Mutating a minibinder against a pRiA4b ORF-3-like protein

The target is the plasmid pRiA4b ORF-3-like protein of Owenweeksia hongkongensis: MTEVFTIRAILDADEDVIRDIAIHGNANLYDLHKILVQAFDLEPGEMSSFFKSNDDWEQGEEISMMAFDAESGKNQLEAHSIEESFVKEEEKMLFVYDYMNLWTFYLEATAIKIIDETSFESQVLGKIGERPNTPPEKEMKADTGDDDLFSEWDHDNEDSDDYQGDDWY

The starting design is a 70-residue minibinder: PQREITYREFLRRFLQALRGRSREERKRIAKRFIERARGNPLFTAVMRAFYEYLNSDDGDEFLERLLARQ

This is the structural model for those sequences.
Amino acid sequence: MTEVFTIRAILDADEDVIRDIAIHGNANLYDLHKILVQAFDLEPGEMSSFFKSNDDWEQGEEISMMAFDAESGKNQLEAHSIEESFVKEEEKMLFVYDYMNLWTFYLEATAIKIIDETSFESQVLGKIGERPNTPPEKEMKADTGDDDLFSEWDHDNEDSDDYQGDDWY
Amino acid sequence: PQREITYREFLRRFLQALRGRSREERKRIAKRFIERARGNPLFTAVMRAFYEYLNSDDGDEFLERLLARQ
């Protein structure tokens, strides 16, 4: 017997875009990455990260595809199973796909069931809404004016020997 | 004082700052951008990932792919 998790994925967008996904507990986060890409019609082949989260959807510990494990030859997503990541019902994670577009998803384990393992395949159980063409804008604060970040580099600022963090503090 | 900037504009400025630079210059630029993003955990994670990839043997190809998507 094996555990099957129902994971509800909600796209961070102005409209409701939701997918419910059934996946084996012994699958890994890269398996979930692939299903999410398919379920939301995302362009395949991009990098992603999962983040541990909480009831306030705060961003916690990162598990990133770019954090390559040279000893195993696997990306970090393959090292984390579904059952280890979604320890209990209502366990939450964030999923960020395509660092150029920063598609962001709220993930929650809504159910955990025990089934016969013989015929089950991971699948999309339900869909609400369609993904918009572009993600909503995300904002940050910067300490300097609009052009300060680039003015020195536009002029190839070589007047400082090693323009390190001294001036950044 | 602090100002708001969109992720897309911040990333555009980052990628433009890397154009035509040596690997050593790109490393210094990425470090500076990471510092400017540290008040936002998501942007910090993204910038750290870019920095790590830019230091890899595939760094130039990675940058070319990112720039081609502009």

All structures and binding effects here are predicted by computation, not measured in a laboratory.

Problem. Is predicted binding to the target diminished in the R32I variant?

Solution. No, it is undiminished. In the binder's second helix, R32 lies against target W168, while isoleucine finds no lasting partner, so that contact seems dispensable. The starting design remains the parent, the best design so far.

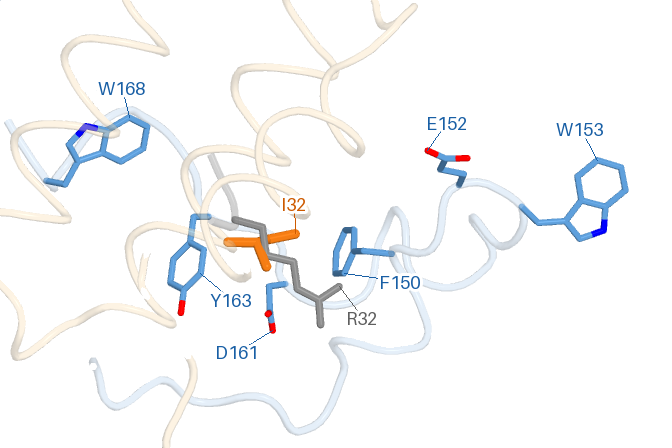
R32I near target W153 and W168, with the old side chain gray, the new one orange and target residues blue. Dashes in these pictures mark polar contacts in a single prediction; only those that persist from model to model count as bonds in the text.

Problem. Is R3E/F10Y/R36E expected to increase affinity for the target?

Solution. No; little change is expected. On the binder's strand, E3 keeps the backbone hydrogen bond to target A142 but leaves T144. In the first helix, Y10 adds target A142 to its M140 contact, and in the second, E36 trades target L149 for a backbone bond to D143. Gains and losses may cancel, and the parent stays.

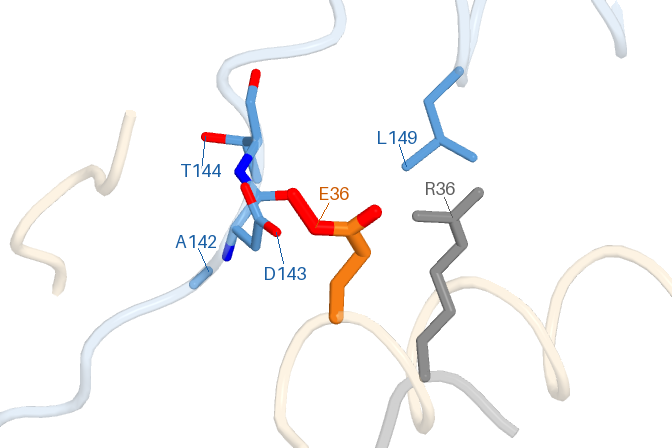
R36E with target A142, D143, T144 and L149.

Problem. Assume R21Q were introduced. Is binding predicted to drop?

Solution. No, it is predicted to stay level. Binder R21, in a loop, only grazes target D154, and glutamine makes no steady contact. There is apparently little to lose, and the parent is unchanged.

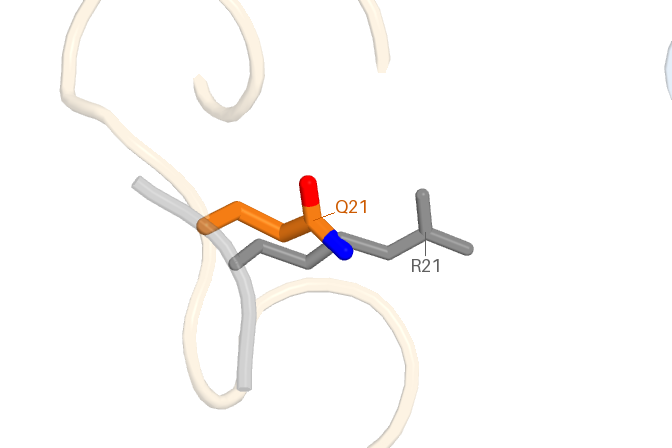
R21Q, with the old binder laid onto the new pose and no target residue close enough to draw.

Problem. Is predicted binding diminished in the A17Q variant?

Solution. No; it is enhanced. In the binder's first helix, A17 scarcely reaches target W153, whereas the longer glutamine rests against it. Covering some of that aromatic surface plausibly helps, as may a new contact between binder P1 and target T144. This variant becomes the parent.

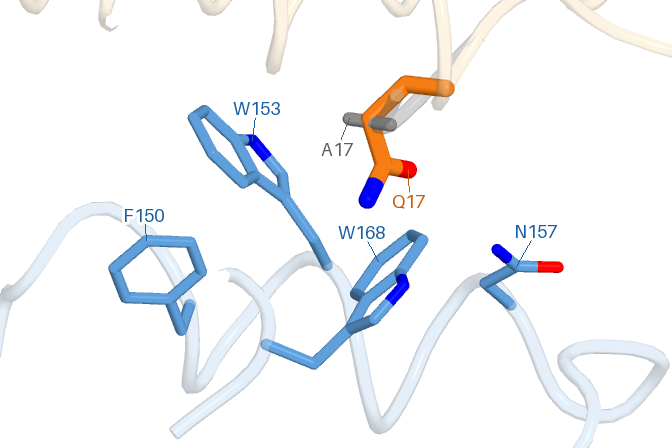
A17Q with target F150, W153, N157 and W168.

Problem. Is P1S/I5V expected to increase affinity?

Solution. No; a decrease is expected. At the binder's tip, serine keeps a backbone bond to target T144 and adds one to D143, but lacks the proline ring's contact with T144. On the strand, V5 still holds target M140 and also meets W153. The pose shifts, and binder N40 loses its hydrogen bond to the backbone of target E139. Either mutation could be responsible, and neither is kept.

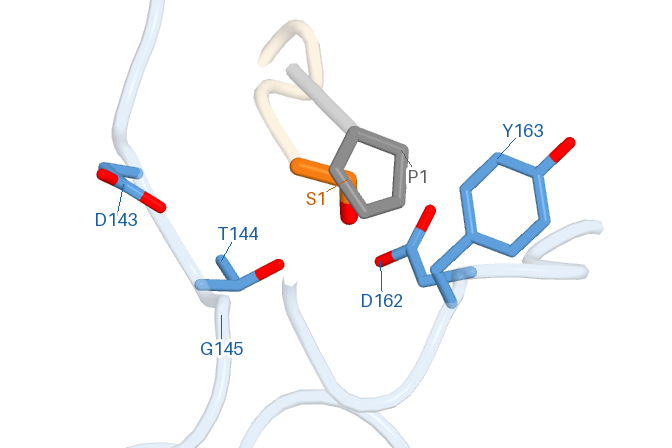
P1S with target D143, T144 and G145.

Problem. Assume N40R were introduced. Is binding predicted to drop?

Solution. Yes, it is predicted to drop. In the loop before the binder's third helix, arginine reproduces asparagine's contacts with target E139 and M140. However, the pose shifts, separating binder P1, F10 and L42 from target T144, L149 and K138, respectively. The long side chain may be hard to accommodate, and the parent keeps N40.

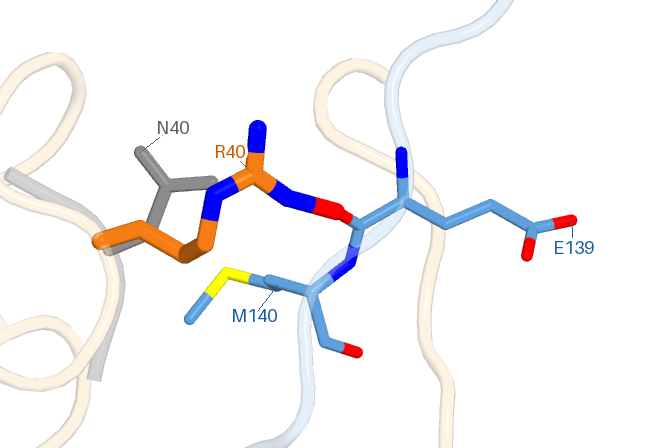
N40R with target E139 and M140.

Problem. Is predicted binding diminished in the R3M variant?

Solution. Yes, it is diminished. Like arginine, methionine on the binder's strand bonds to the backbone of target A142 and touches T144, so the local contacts do not explain the decline. The pose shifts, and binder N40 loses its bond to target E139. R3 stays.

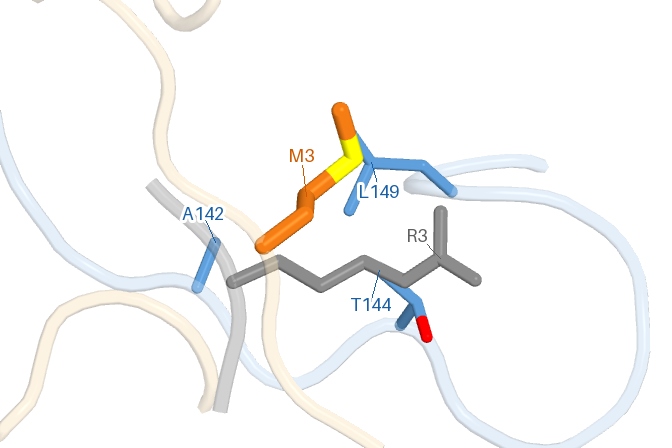
R3M with target A142, T144 and L149.

Problem. Is R13L/R21G/F62L expected to increase affinity?

Solution. No; a decrease is expected. L13, in the binder's first helix, still meets target F150, and G21 gives up only a glancing contact with N157. In the fourth helix, F62 rests on target M66, which the smaller leucine hardly reaches. That weakened hydrophobic contact is a plausible cause, though not an isolated one. The parent stands.

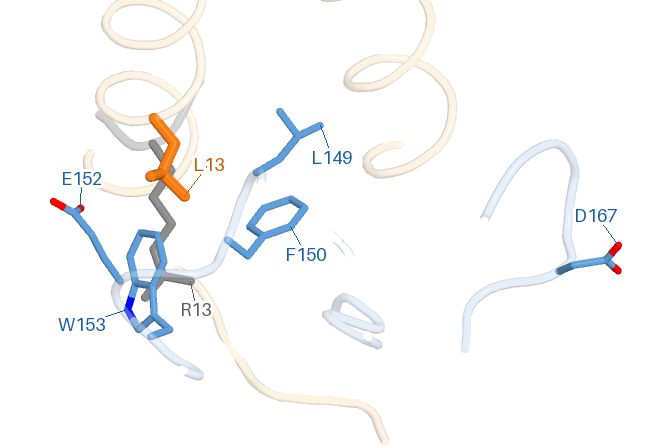
R13L with target L149, F150 and W153.

Problem. Assume F33Y/A45L/A49G were introduced. Is binding predicted to drop?

Solution. Yes, a drop is predicted. Y33, in the binder's second helix, loses phenylalanine's contact with target W153. In the third helix, L45 touches target F51 and Q59 while binder L42 leaves F51, and G49 loses alanine's contacts with target M66 and Y99. Leucine may crowd its neighbor, and glycine tends to destabilize helices. None is carried forward.

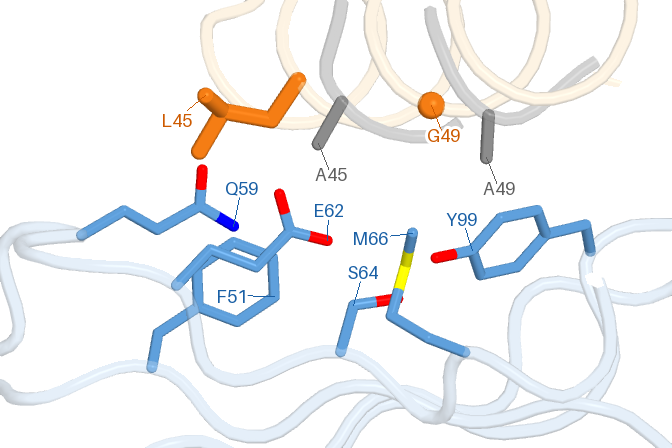
A45L and A49G with target F51, Q59, M66 and Y99.

Problem. Is predicted binding diminished in the E35R/Y53M variant?

Solution. No; it is enhanced. Position 35, in the binder's second helix, has no steady target contact before or after. In the third helix, Y53 touches target M47, M66 and F68, whereas methionine keeps only M66. The contacts do not explain the gain, although replacing a negative charge with a positive one may suit this acidic target. Both mutations enter the parent.

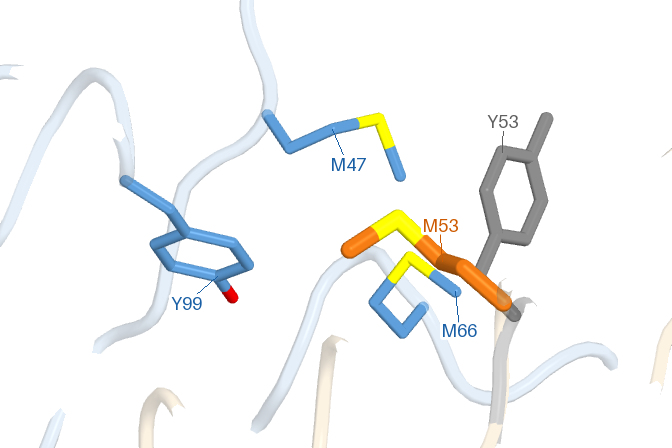
Y53M with target M47, M66 and Y99, the old binder laid onto the new pose.

Problem. Is R32A/R36Q expected to increase affinity?

Solution. No; essentially no change is expected. In the parent's second helix, R32 has no lasting partner and R36 only brushes target M140 and D146. A32 now meets target W153 and Q36 meets L149, while binder R3 leaves target T144. These positions appear tolerant, and the parent stays.

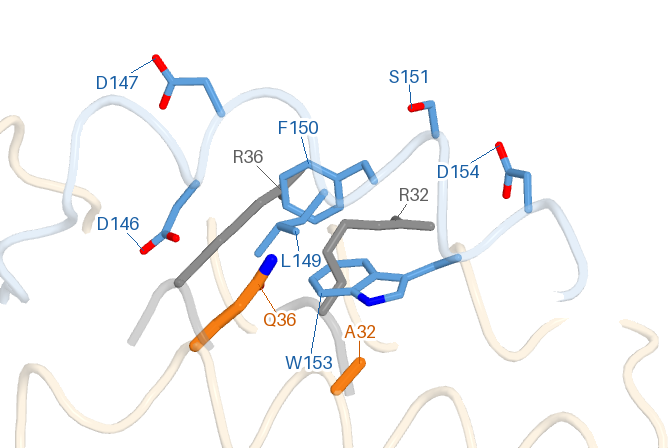
R36Q and R32A with target D146, L149 and W153.

Problem. Assume R28E/F43M/R69V were introduced. Is binding predicted to drop?

Solution. Yes, it is predicted to drop sharply, and the pose shifts. E28, in the binder's second helix, loses arginine's contact with acidic target D154. In the third helix, F43 touches target L102, K138, E139 and M140, but methionine keeps only M140. In the fourth, V69 still meets target M100 but cannot form arginine's salt bridges with E46 and D98. Lost charge pairing is a likely contributor, and the variant is discarded.

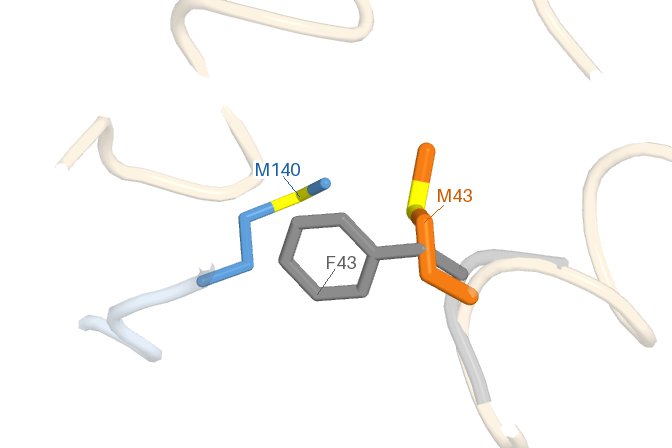
F43M with target M140, the old binder laid onto the new pose.

Problem. Is predicted binding diminished in the R13L/G39H/F43M variant?

Solution. No; it is enhanced. Binder R13 has no steady contact in this parent, whereas leucine settles against the ring of target F150. In the binder's loop, G39 only skims target M140 and K141, while histidine hydrogen-bonds to D143. M43 again keeps only target M140. The pose shifts, and binder Y7 and N40 lose their bonds to the backbones of target Y99 and E139. Because R13L and F43M also occur in losing variants, G39H is an appealing explanation, but it is never tested alone. All three enter the parent.

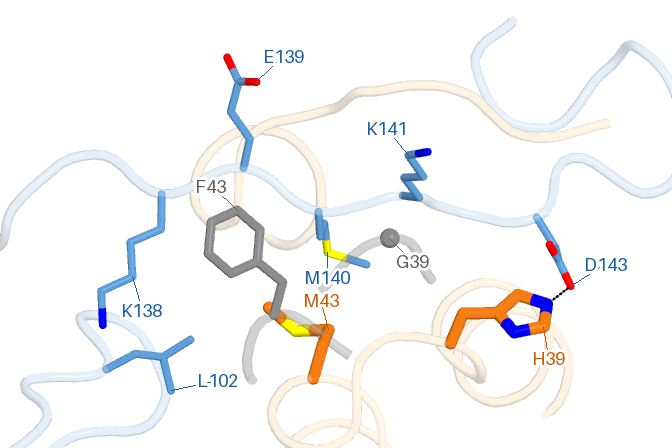
F43M and G39H with target L102, M140, K141 and D143.

Problem. Is Y7F/N40S/A45Y expected to increase affinity?

Solution. No; a large decrease is expected. F7, in the binder's first helix, retains tyrosine's contacts with target L102, K138 and M140, and S40 still touches M140. Where binder A45 meets just target F51, tyrosine spreads to E62 and V96 and hydrogen-bonds to S49 and Y99. Yet binder L42 leaves F51, as it does with A45L, and binder T6 loses target E137. Bulk at position 45 may disrupt more than it adds. The parent stands.

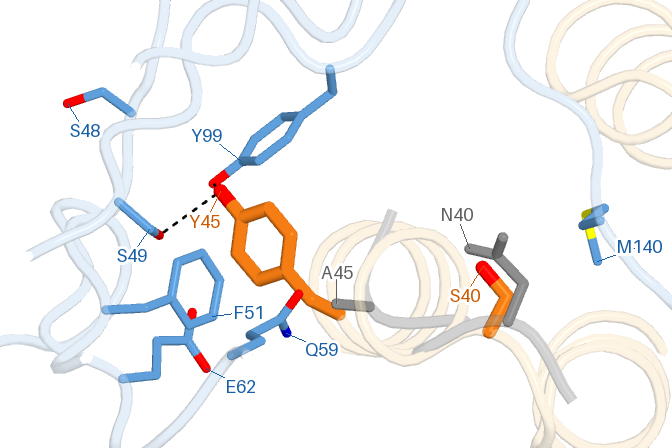
A45Y and N40S with target S49, F51, E62, Y99 and M140.

Problem. Assume Y7F/R36N/R38Y were introduced. Is binding predicted to drop?

Solution. Yes, a steep drop is predicted. Binder F7 keeps a similar hydrophobic setting, and N36 preserves arginine's contacts with target D143 and L149. At the end of the binder's second helix, tyrosine cannot replace R38's salt bridge to target D143, and neighboring H39 loses its bond to D143 too. Releasing that aspartate may be costly, though Y7F, common to this variant and the previous one, is also suspect. None is kept.

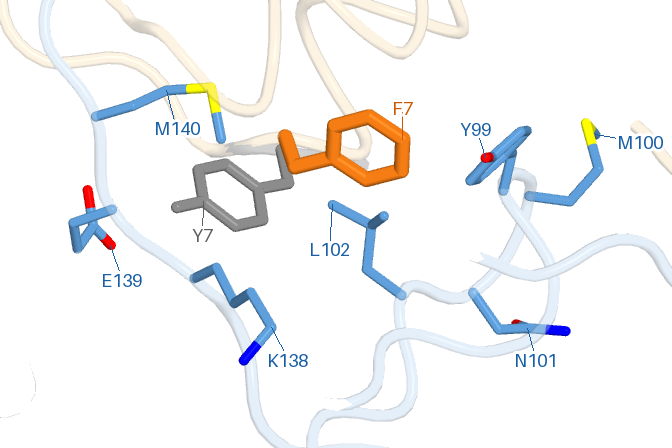
Y7F with target Y99, L102, K138 and M140.

Problem. Is predicted binding diminished in the R3Y/R69L variant?

Solution. Yes, it is diminished, and the pose shifts. Y3 keeps the strand's bond to target A142 and lies along A142, D143 and T144. Binder L69 forfeits the salt bridges to target E46 and D98 and nearly loses M100. As with R69V, removing the positive charge may matter, though neither replacement is tested alone. The parent stays.

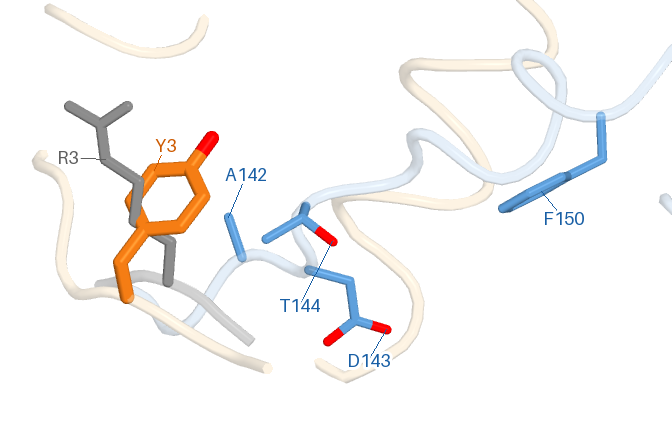
R3Y with target A142, D143 and T144.

Problem. Is I5V/Y7K expected to increase affinity?

Solution. No; a decrease is expected. Binder V5 keeps target M140, and K7 keeps L102, K138 and M140, so the contacts offer no clear explanation. Valine supplies less hydrophobic surface, and lysine brings a charge beside nonpolar residues and another lysine; either could hurt. The parent is retained.

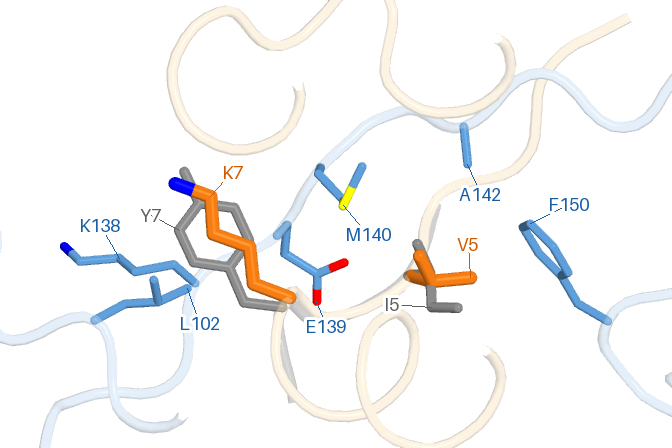
Y7K and I5V with target L102, K138 and M140.

The best design overall carries R13L/A17Q/E35R/G39H/F43M/Y53M. It has a confidently modelled interface and is predicted to bind far better than the start: PQREITYREFLRLFLQQLRGRSREERKRIAKRFIRRARHNPLMTAVMRAFYEMLNSDDGDEFLERLLARQ

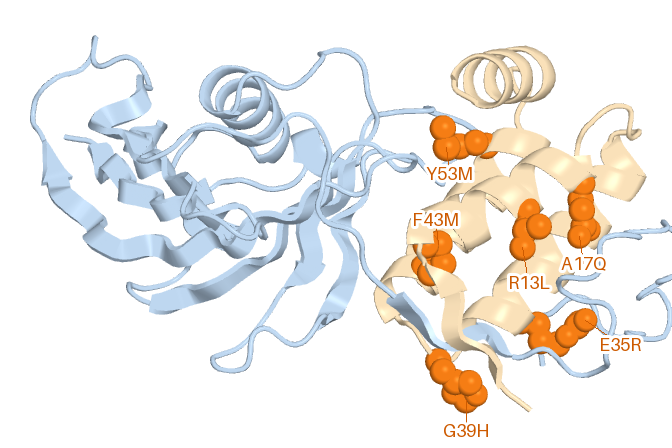
The whole final complex, with the target pale blue, the binder pale orange and side chains that differ from the start as orange spheres.

What does this target want from a binder? The predictions favor backbone pairing of binder positions 1, 3, 5 and 7 with target T144, A142, M140 and K138. They favor hydrophobic cover for target M140 from binder I5, Y7, F10 and M43, and for target M100 from binder L11, L15, F50 and L66, with binder L13 against target F150. The binder's third helix supplies more nonpolar contact: L42 and a small A45 at target F51, V46 and A49 at target Y99, and M53 at target M66.

Around these patches, the predictions favor positive or hydrogen-bonding side chains facing the target's acids: binder R8 at E137, R38 and H39 at D143, and R69 at E46 and D98. Glutamine at binder position 17 is also favored, although its contact with target W153 does not persist in the final model. Binder positions 21, 32 and 36 look comparatively permissive.

The predictions argue against N40R and R3M individually. With less certainty, since these mutations come only in combinations, they also argue against shortening binder I5, replacing Y7, enlarging A45, or removing the charge of R38 or R69.